The target is a SnoaL-like domain-containing protein from Sphingomonadaceae.

Target sequence: MTDFADWLAICNVKADYCYLLDTKQWDAWAQLFTPDCIFDTTESGGTRVEGAAQMAGFVRESLAGAKTTHHVHQPQMTFDGPDAAVVIWAMQDRVIKDSFDLLGTGHYHERYVRTAKGWRIAFQRLTRLIVDMRPGAAAGDAPAQDDAGEPSLRG

Starting minibinder: MSEESRKFLPFLPLFGGDNPKGAVDFLLQMIAYNIKSPEARRAISDLISSVSKRKLEAILRELRKRRDTPARRVAERLLEEQIRRK

Predicted structure:
Amino acid sequence: MTDFADWLAICNVKADYCYLLDTKQWDAWAQLFTPDCIFDTTESGGTRVEGAAQMAGFVRESLAGAKTTHHVHQPQMTFDGPDAAVVIWAMQDRVIKDSFDLLGTGHYHERYVRTAKGWRIAFQRLTRLIVDMRPGAAAGDAPAQDDAGEPSLRG
Amino acid sequence: MSEESRKFLPFLPLFGGDNPKGAVDFLLQMIAYNIKSPEARRAISDLISSVSKRKLEAILRELRKRRDTPARRVAERLLEEQIRRK
Repeated sequence: MTDFADWLAICNVKADYCYLLDTKQWDAWAQLFTPDCIFDTTESGGTRVEGAAQMAGFVRESLAGAKTTHHVHQPQMTFDGPDAAVVIWAMQDRVIKDSFDLLGTGHYHERYVRTAKGWRIAFQRLTRLIVDMRPGAAAGDAPAQDDAGEPSLRG
Repeated sequence: MSEESRKFLPFLPLFGGDNPKGAVDFLLQMIAYNIKSPEARRAISDLISSVSKRKLEAILRELRKRRDTPARRVAERLLEEQIRRK
């Protein structure tokens, strides 16, 4: 480990990722990435997305009206010199829409780089191991709302 | 009926009602998570095979409003195939 402070700073970036995503703070969420960040969503039915602003727009649309929680843990971090790291995060998410209630598990595969503003995510790919999906509670009463795009990929 | 098809039966009411947005949400999510599974695609195709042509057409119209992704393209093909069979 190059520096414990760097390890902690990277963990805080990912903690902010989950918090800002779940509270739908899209402008702040987008700033956690390098502007040219690559998002590889091809393992989950999406595309390879280039750019943090574009990805934030897609995720905002996909999660409009959804309630989500994202949790990450057990980082497996390898530093590539003082200014880059590769991290694998175990993760769990829950996505609730009127049509379905989904619990997913898998891993984020990410690269972080040190910038003048601190550590930022420069690459992200999500892989899924388990998806448990049920009909939504709103099959009776909750308002139908949302464009569901690729919510698990963005989460 | 396969085990995979039986797993999806509780979602069948999403396709028969007046909620094409909900049906599209489910279809996109399930296909995305199973994008590399031919077995899952067959099970979803079987599920929607009992849905009327009129309902499938409404779902397809809603689906075509969504962002162009591999999951959308797969869903579109599955719906189109079932509509042609009617």

All structures and binding outcomes described here are computed predictions, not measurements.

## A32Q/Y33K

Binder A32 grazes target E43, S44 and G45, while binder Y33 lies against target L102, R128 and V131 and hydrogen-bonds to that arginine. What does A32Q/Y33K do?

It ranks far worse than the start, which remains the current lead. No reliable pose emerges, so losing the tyrosine's contacts is only a plausible cause, and A32Q may contribute.

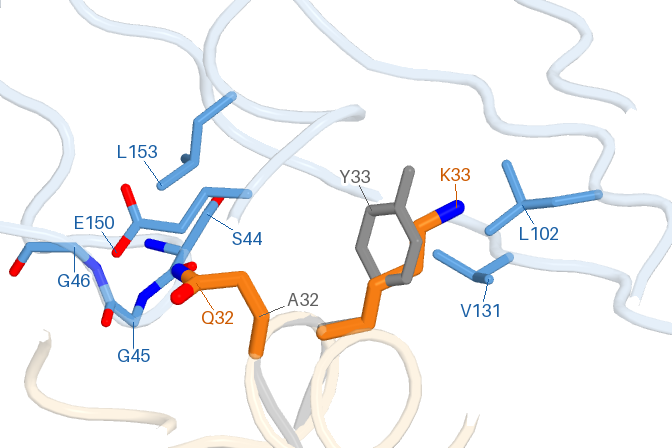
A32Q/Y33K laid onto the earlier pose, with old side chains gray, new ones orange and target residues, including S44, L102 and V131, blue. Throughout, dashed lines are the polar contacts of just the one model drawn; the discussion ignores those that don't recur across predictions.

## F11Q/R67I

Binder F11 rests on target M133, R134 and P135, and binder R67 on target F58. How does F11Q/R67I fare?

The pair is computed to be unfavorable. The binder cannot be placed with confidence, and the effects of the two mutations cannot be separated.

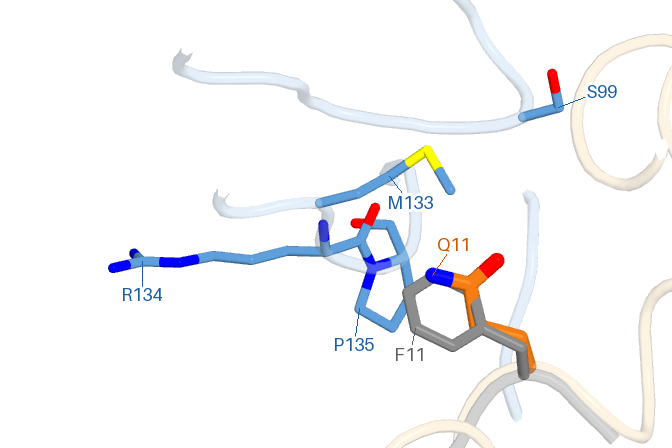
F11Q beside target M133, R134 and P135.

## Q29L/A71V

Binder Q29 meets target F100, L102 and M133, and binder A71 shares a backbone hydrogen bond with target G45. What if Q29L/A71V makes both more hydrophobic?

The ranking hardly moves, and the current lead stays. The pose shifts, but both positions keep their partners, suggesting that the added hydrophobicity finds little more to do.

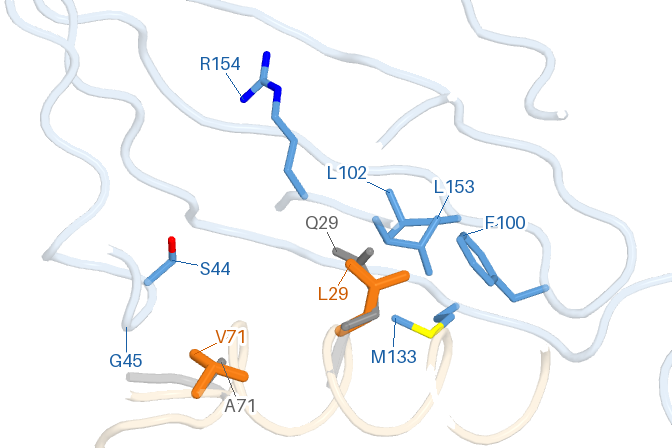
Q29L/A71V with target G45, F100, L102 and M133.

## G16R

G16, in the binder's first helix, has no lasting contact with the target. Does G16R matter?

This variant ranks far better and becomes the current lead. The arginine only brushes target P143 and P151, but the pose shifts and binder D25 now meets target F100. These contacts scarcely explain so large a gain; replacing a flexible glycine may also steady the helix.

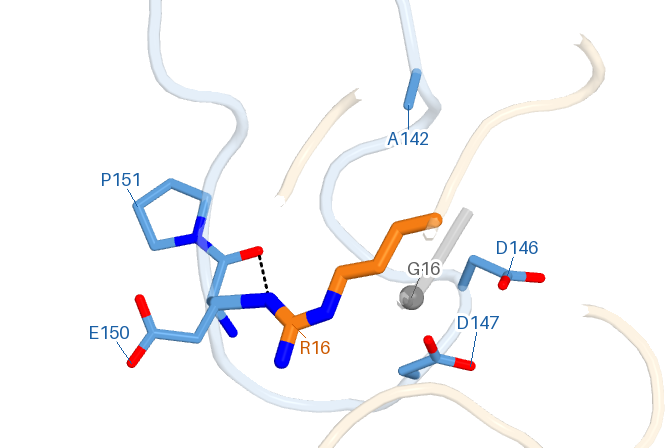
G16R with target D146, E150 and P151.

## Y33K/S50R

Binder Y33 still engages target L102, R128 and V131, whereas S50, in the binder's third helix, has no regular partner. What should we expect from Y33K/S50R?

It is computed to be strongly unfavorable. R50 stays out of the interface, while the lysine reaches the tyrosine's neighbors without its hydrogen bond and puts a positive charge near target R128. Losing the ring and bond probably hurts, with repulsion adding to the cost.

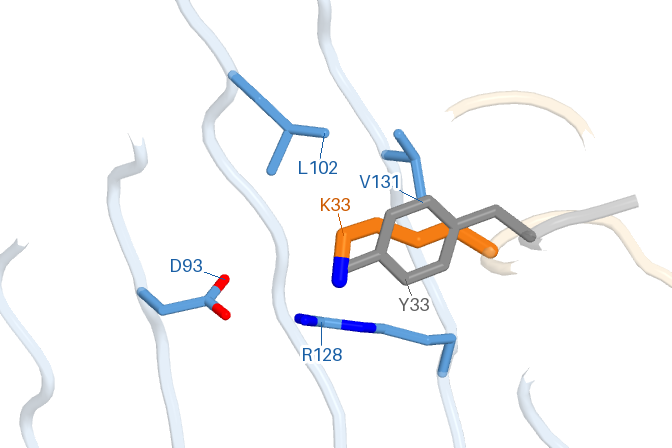
Y33K near target L102, R128 and V131.

## D25W

In the binder's second helix, D25 touches target F100 and forms a salt bridge with target K97. What happens when D25W trades charge for a large ring?

The result ranks far worse, with no dependable pose. Tryptophan cannot make the salt bridge and may be too bulky here.

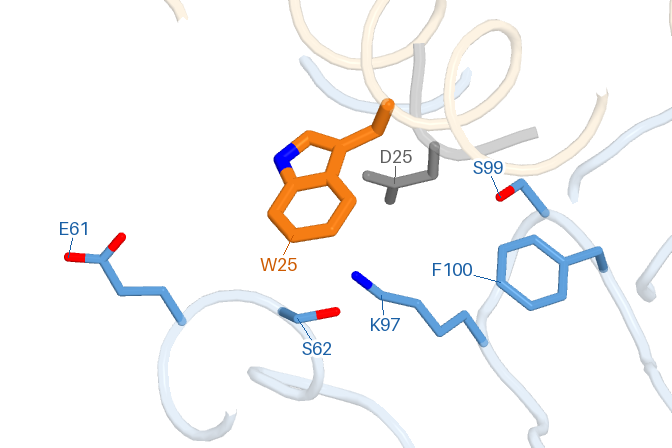
D25W with target K97, S99 and F100.

## F11N

Return to binder F11, which covers target M133, R134 and P135. What does F11N do on its own?

The mutation is computed to be highly unfavorable. Asparagine only skims target R134 and P135, and the pose moves. This strand apparently needs a broad nonpolar surface against it.

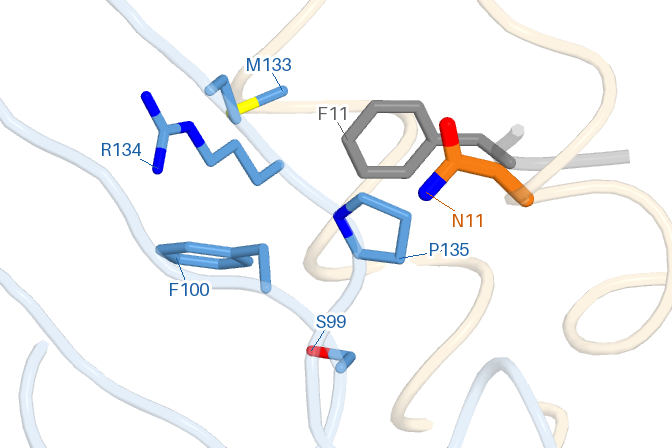
F11N facing target M133, R134 and P135.

## Y33D/R67F

Binder Y33 sits against target L102, V131 and the positive R128; binder R67 touches target F58 and hydrogen-bonds to target T47. How does Y33D/R67F compare?

It ranks worse than the current lead. In a shifted pose, the aspartate keeps only target V131, forming no salt bridge, and the phenylalanine keeps target F58 but loses the hydrogen bond. Neither charge seems to replace the tyrosine, although each comes with a second mutation.

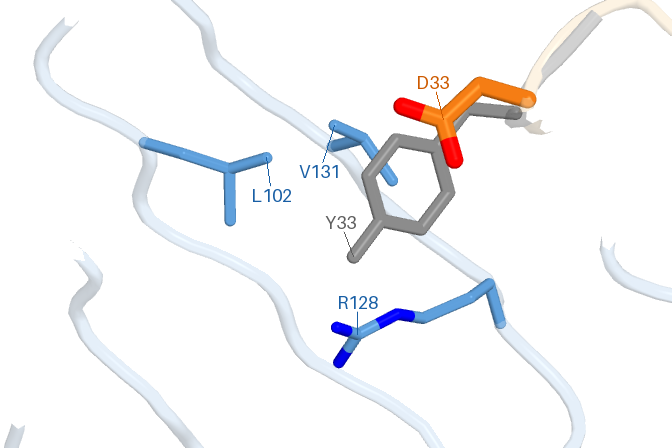
Y33D beside target L102, R128 and V131.

## G22Y

G22, in the binder's second helix, makes a backbone hydrogen bond to target S99. What follows when G22Y puts a ring there?

The change is computed to be favorable and joins G16R in the current lead. Tyrosine lies against target D98, S99 and A138, while binder P13, L14 and R16 gain contacts with target A139, A138 and D146, respectively. The ring likely fills open space and helps seat the first helix.

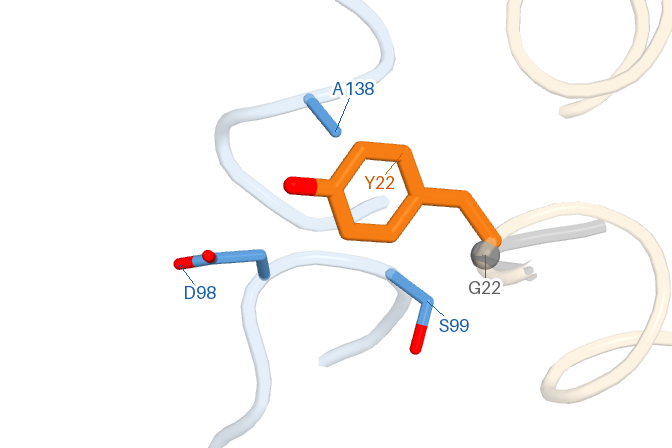
G22Y with target D98, S99 and A138.

## Y22R

Binder Y22 now touches target S99, A138 and the acidic D98. How does Y22R change things?

Arginine ranks worse, so tyrosine stays. A salt bridge to target D98 forms, but the contact with target A138 disappears, as do those the binder's first helix had gained. That wider packing appears to outweigh the charge pair.

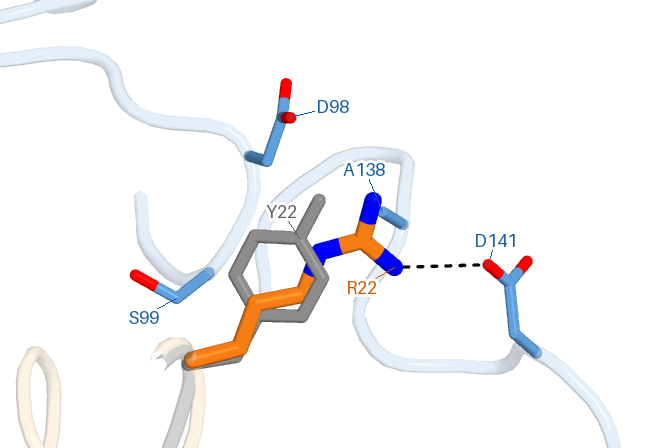
Y22R near target D98, S99 and A138.

## S50Q

Binder S50 makes no consistent contact with the target. Does S50Q make a difference?

It ranks about the same and is not kept. Glutamine finds no partner either, and binder R16 and S52 lose their contacts with target D146 at no evident cost.

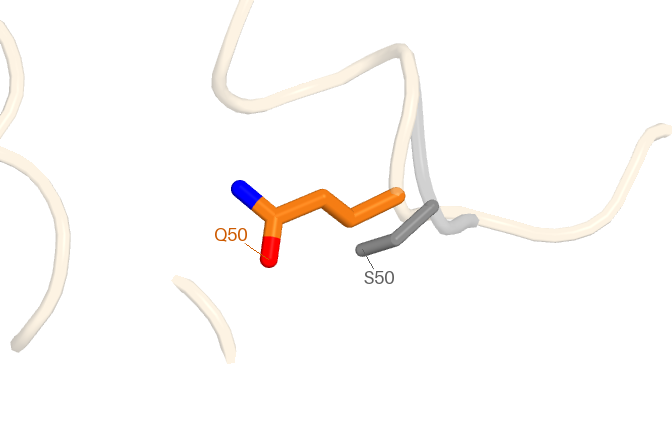
S50Q, with no target residue close enough to draw.

## F8L/M30Y

Binder F8 has no stable target partner, and binder M30 leans on target M133. Where does F8L/M30Y land?

This variant ranks better and takes over as the current lead. L8 remains out of contact, Y30 keeps target M133, and binder Y22 exchanges packing against target S99 for a backbone hydrogen bond. An aromatic ring may suit the target's methionine, but neither mutation is tested alone.

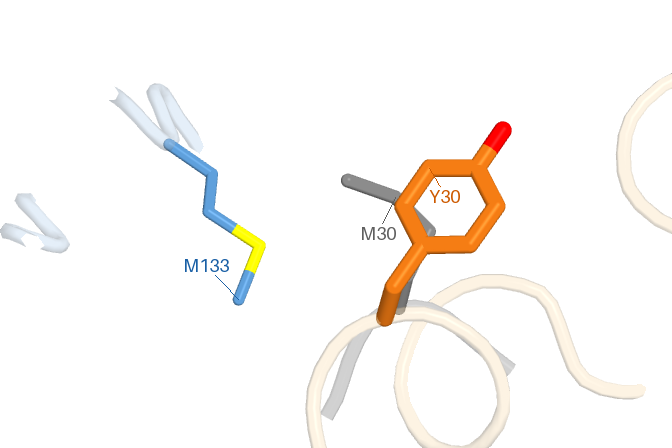
M30Y beside target M133.

## F11E

Among the target partners of binder F11, the positive R134 sits between M133 and P135. What does an acid do here, in F11E?

It is computed to be strongly unfavorable. Glutamate retains only target P135, with no salt bridge, and binder L14 loses target S99. As with asparagine, and perhaps glutamine, the likely cost is lost hydrophobic cover.

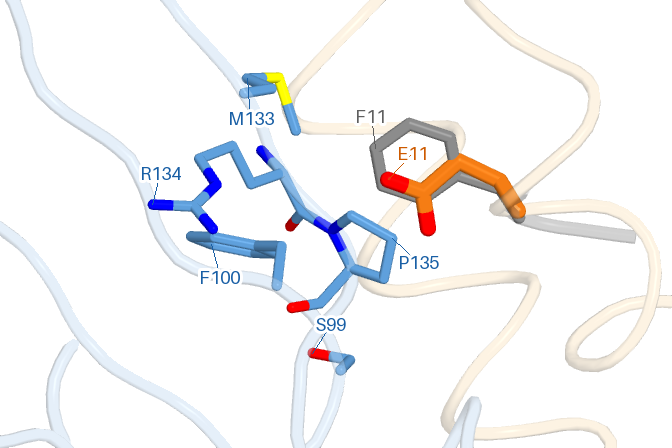
F11E with target M133, R134 and P135.

## L14S/K86H

Binder L14 contacts target S99, A138 and A139, while the binder's terminal K86 has no steady partner. What comes of L14S/K86H?

The pair ranks worse. H86 stays free, the serine just reaches target A139, and binder P13 loses that same residue. Removing leucine's bulk is the likelier cause, though it is not isolated.

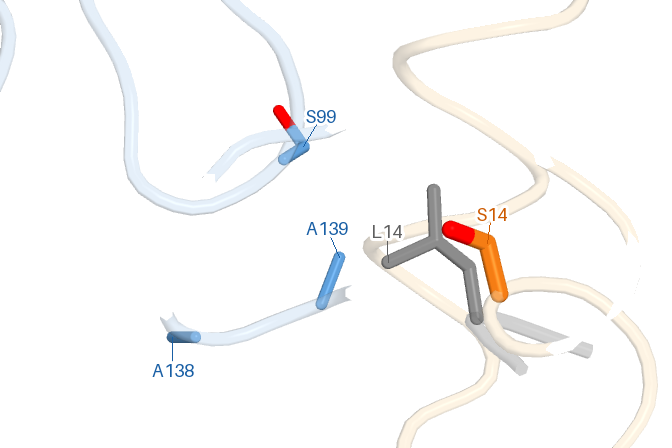
L14S near target S99, A138 and A139.

## I35A

In a binder loop, I35 touches target G45. What is the effect of shortening it with I35A?

The mutation is computed to be roughly neutral, leaving the current lead in place. The contact goes, but binder A71 now packs against target G45, which may compensate.

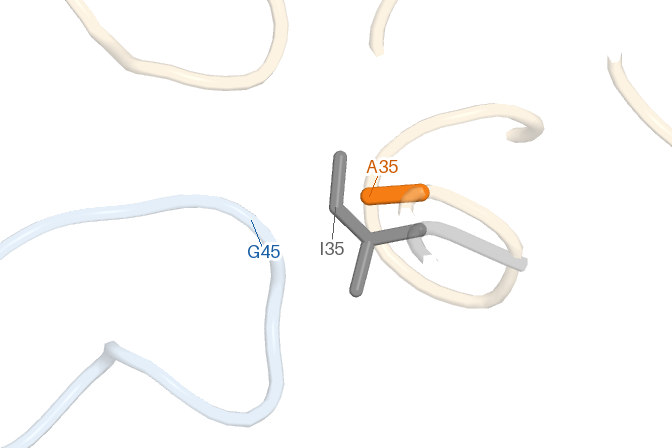
I35A beside target G45.

## L9M

L9, in the binder's first helix, lightly touches target L153. How does L9M rank?

It comes out about level and is not carried forward. Methionine makes no persistent contact, suggesting that this position contributes little.

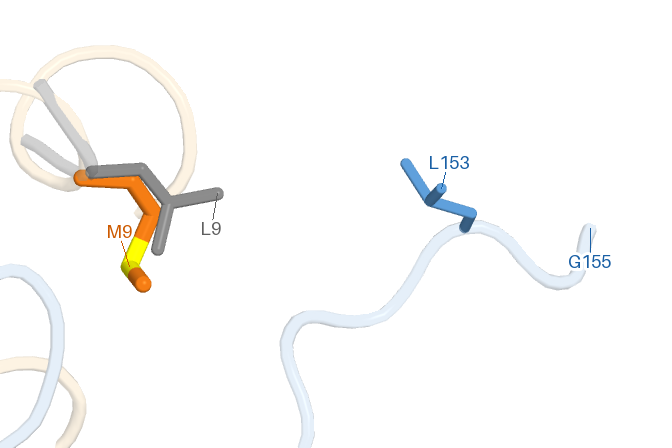
L9M with target L153 and G155.

## What this target wants

The best design overall carries F8L/G16R/G22Y/M30Y, ranks far better than the start and has a confidently predicted interface.

Its sequence: MSEESRKLLPFLPLFRGDNPKYAVDFLLQYIAYNIKSPEARRAISDLISSVSKRKLEAILRELRKRRDTPARRVAERLLEEQIRRK

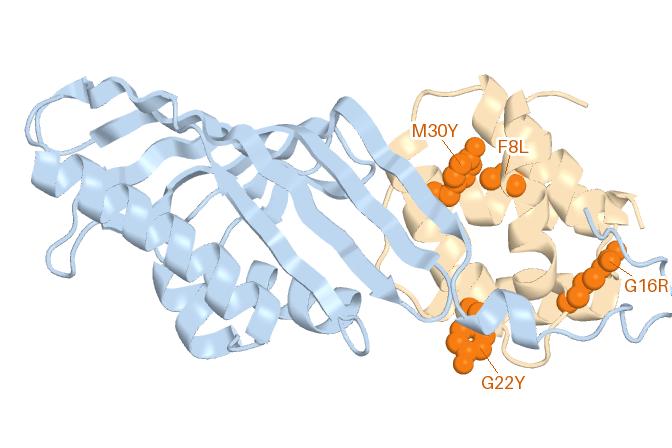
The final complex, with the target pale blue, the binder pale orange and side chains that differ from the start as orange spheres.

The predictions favor aromatic side chains on the binder's first two helices: F11 over target M133 to P135, Y22 against target D98 and A138, and probably Y33, packing and hydrogen-bonding at target R128. They also favor arginine over glycine at binder position 16 and an acidic D25 facing target K97. Paired mutations lend weaker support to a hydrophobic L14 and to Y30 together with L8.

Binder positions 9, 29, 35, 50 and 71 tolerate the uncharged replacements tried. The predictions argue against polar side chains at binder position 11, tryptophan at 25, and exchanging the tyrosines at 22 or 33 for charged residues, even with an opposite charge nearby on the target.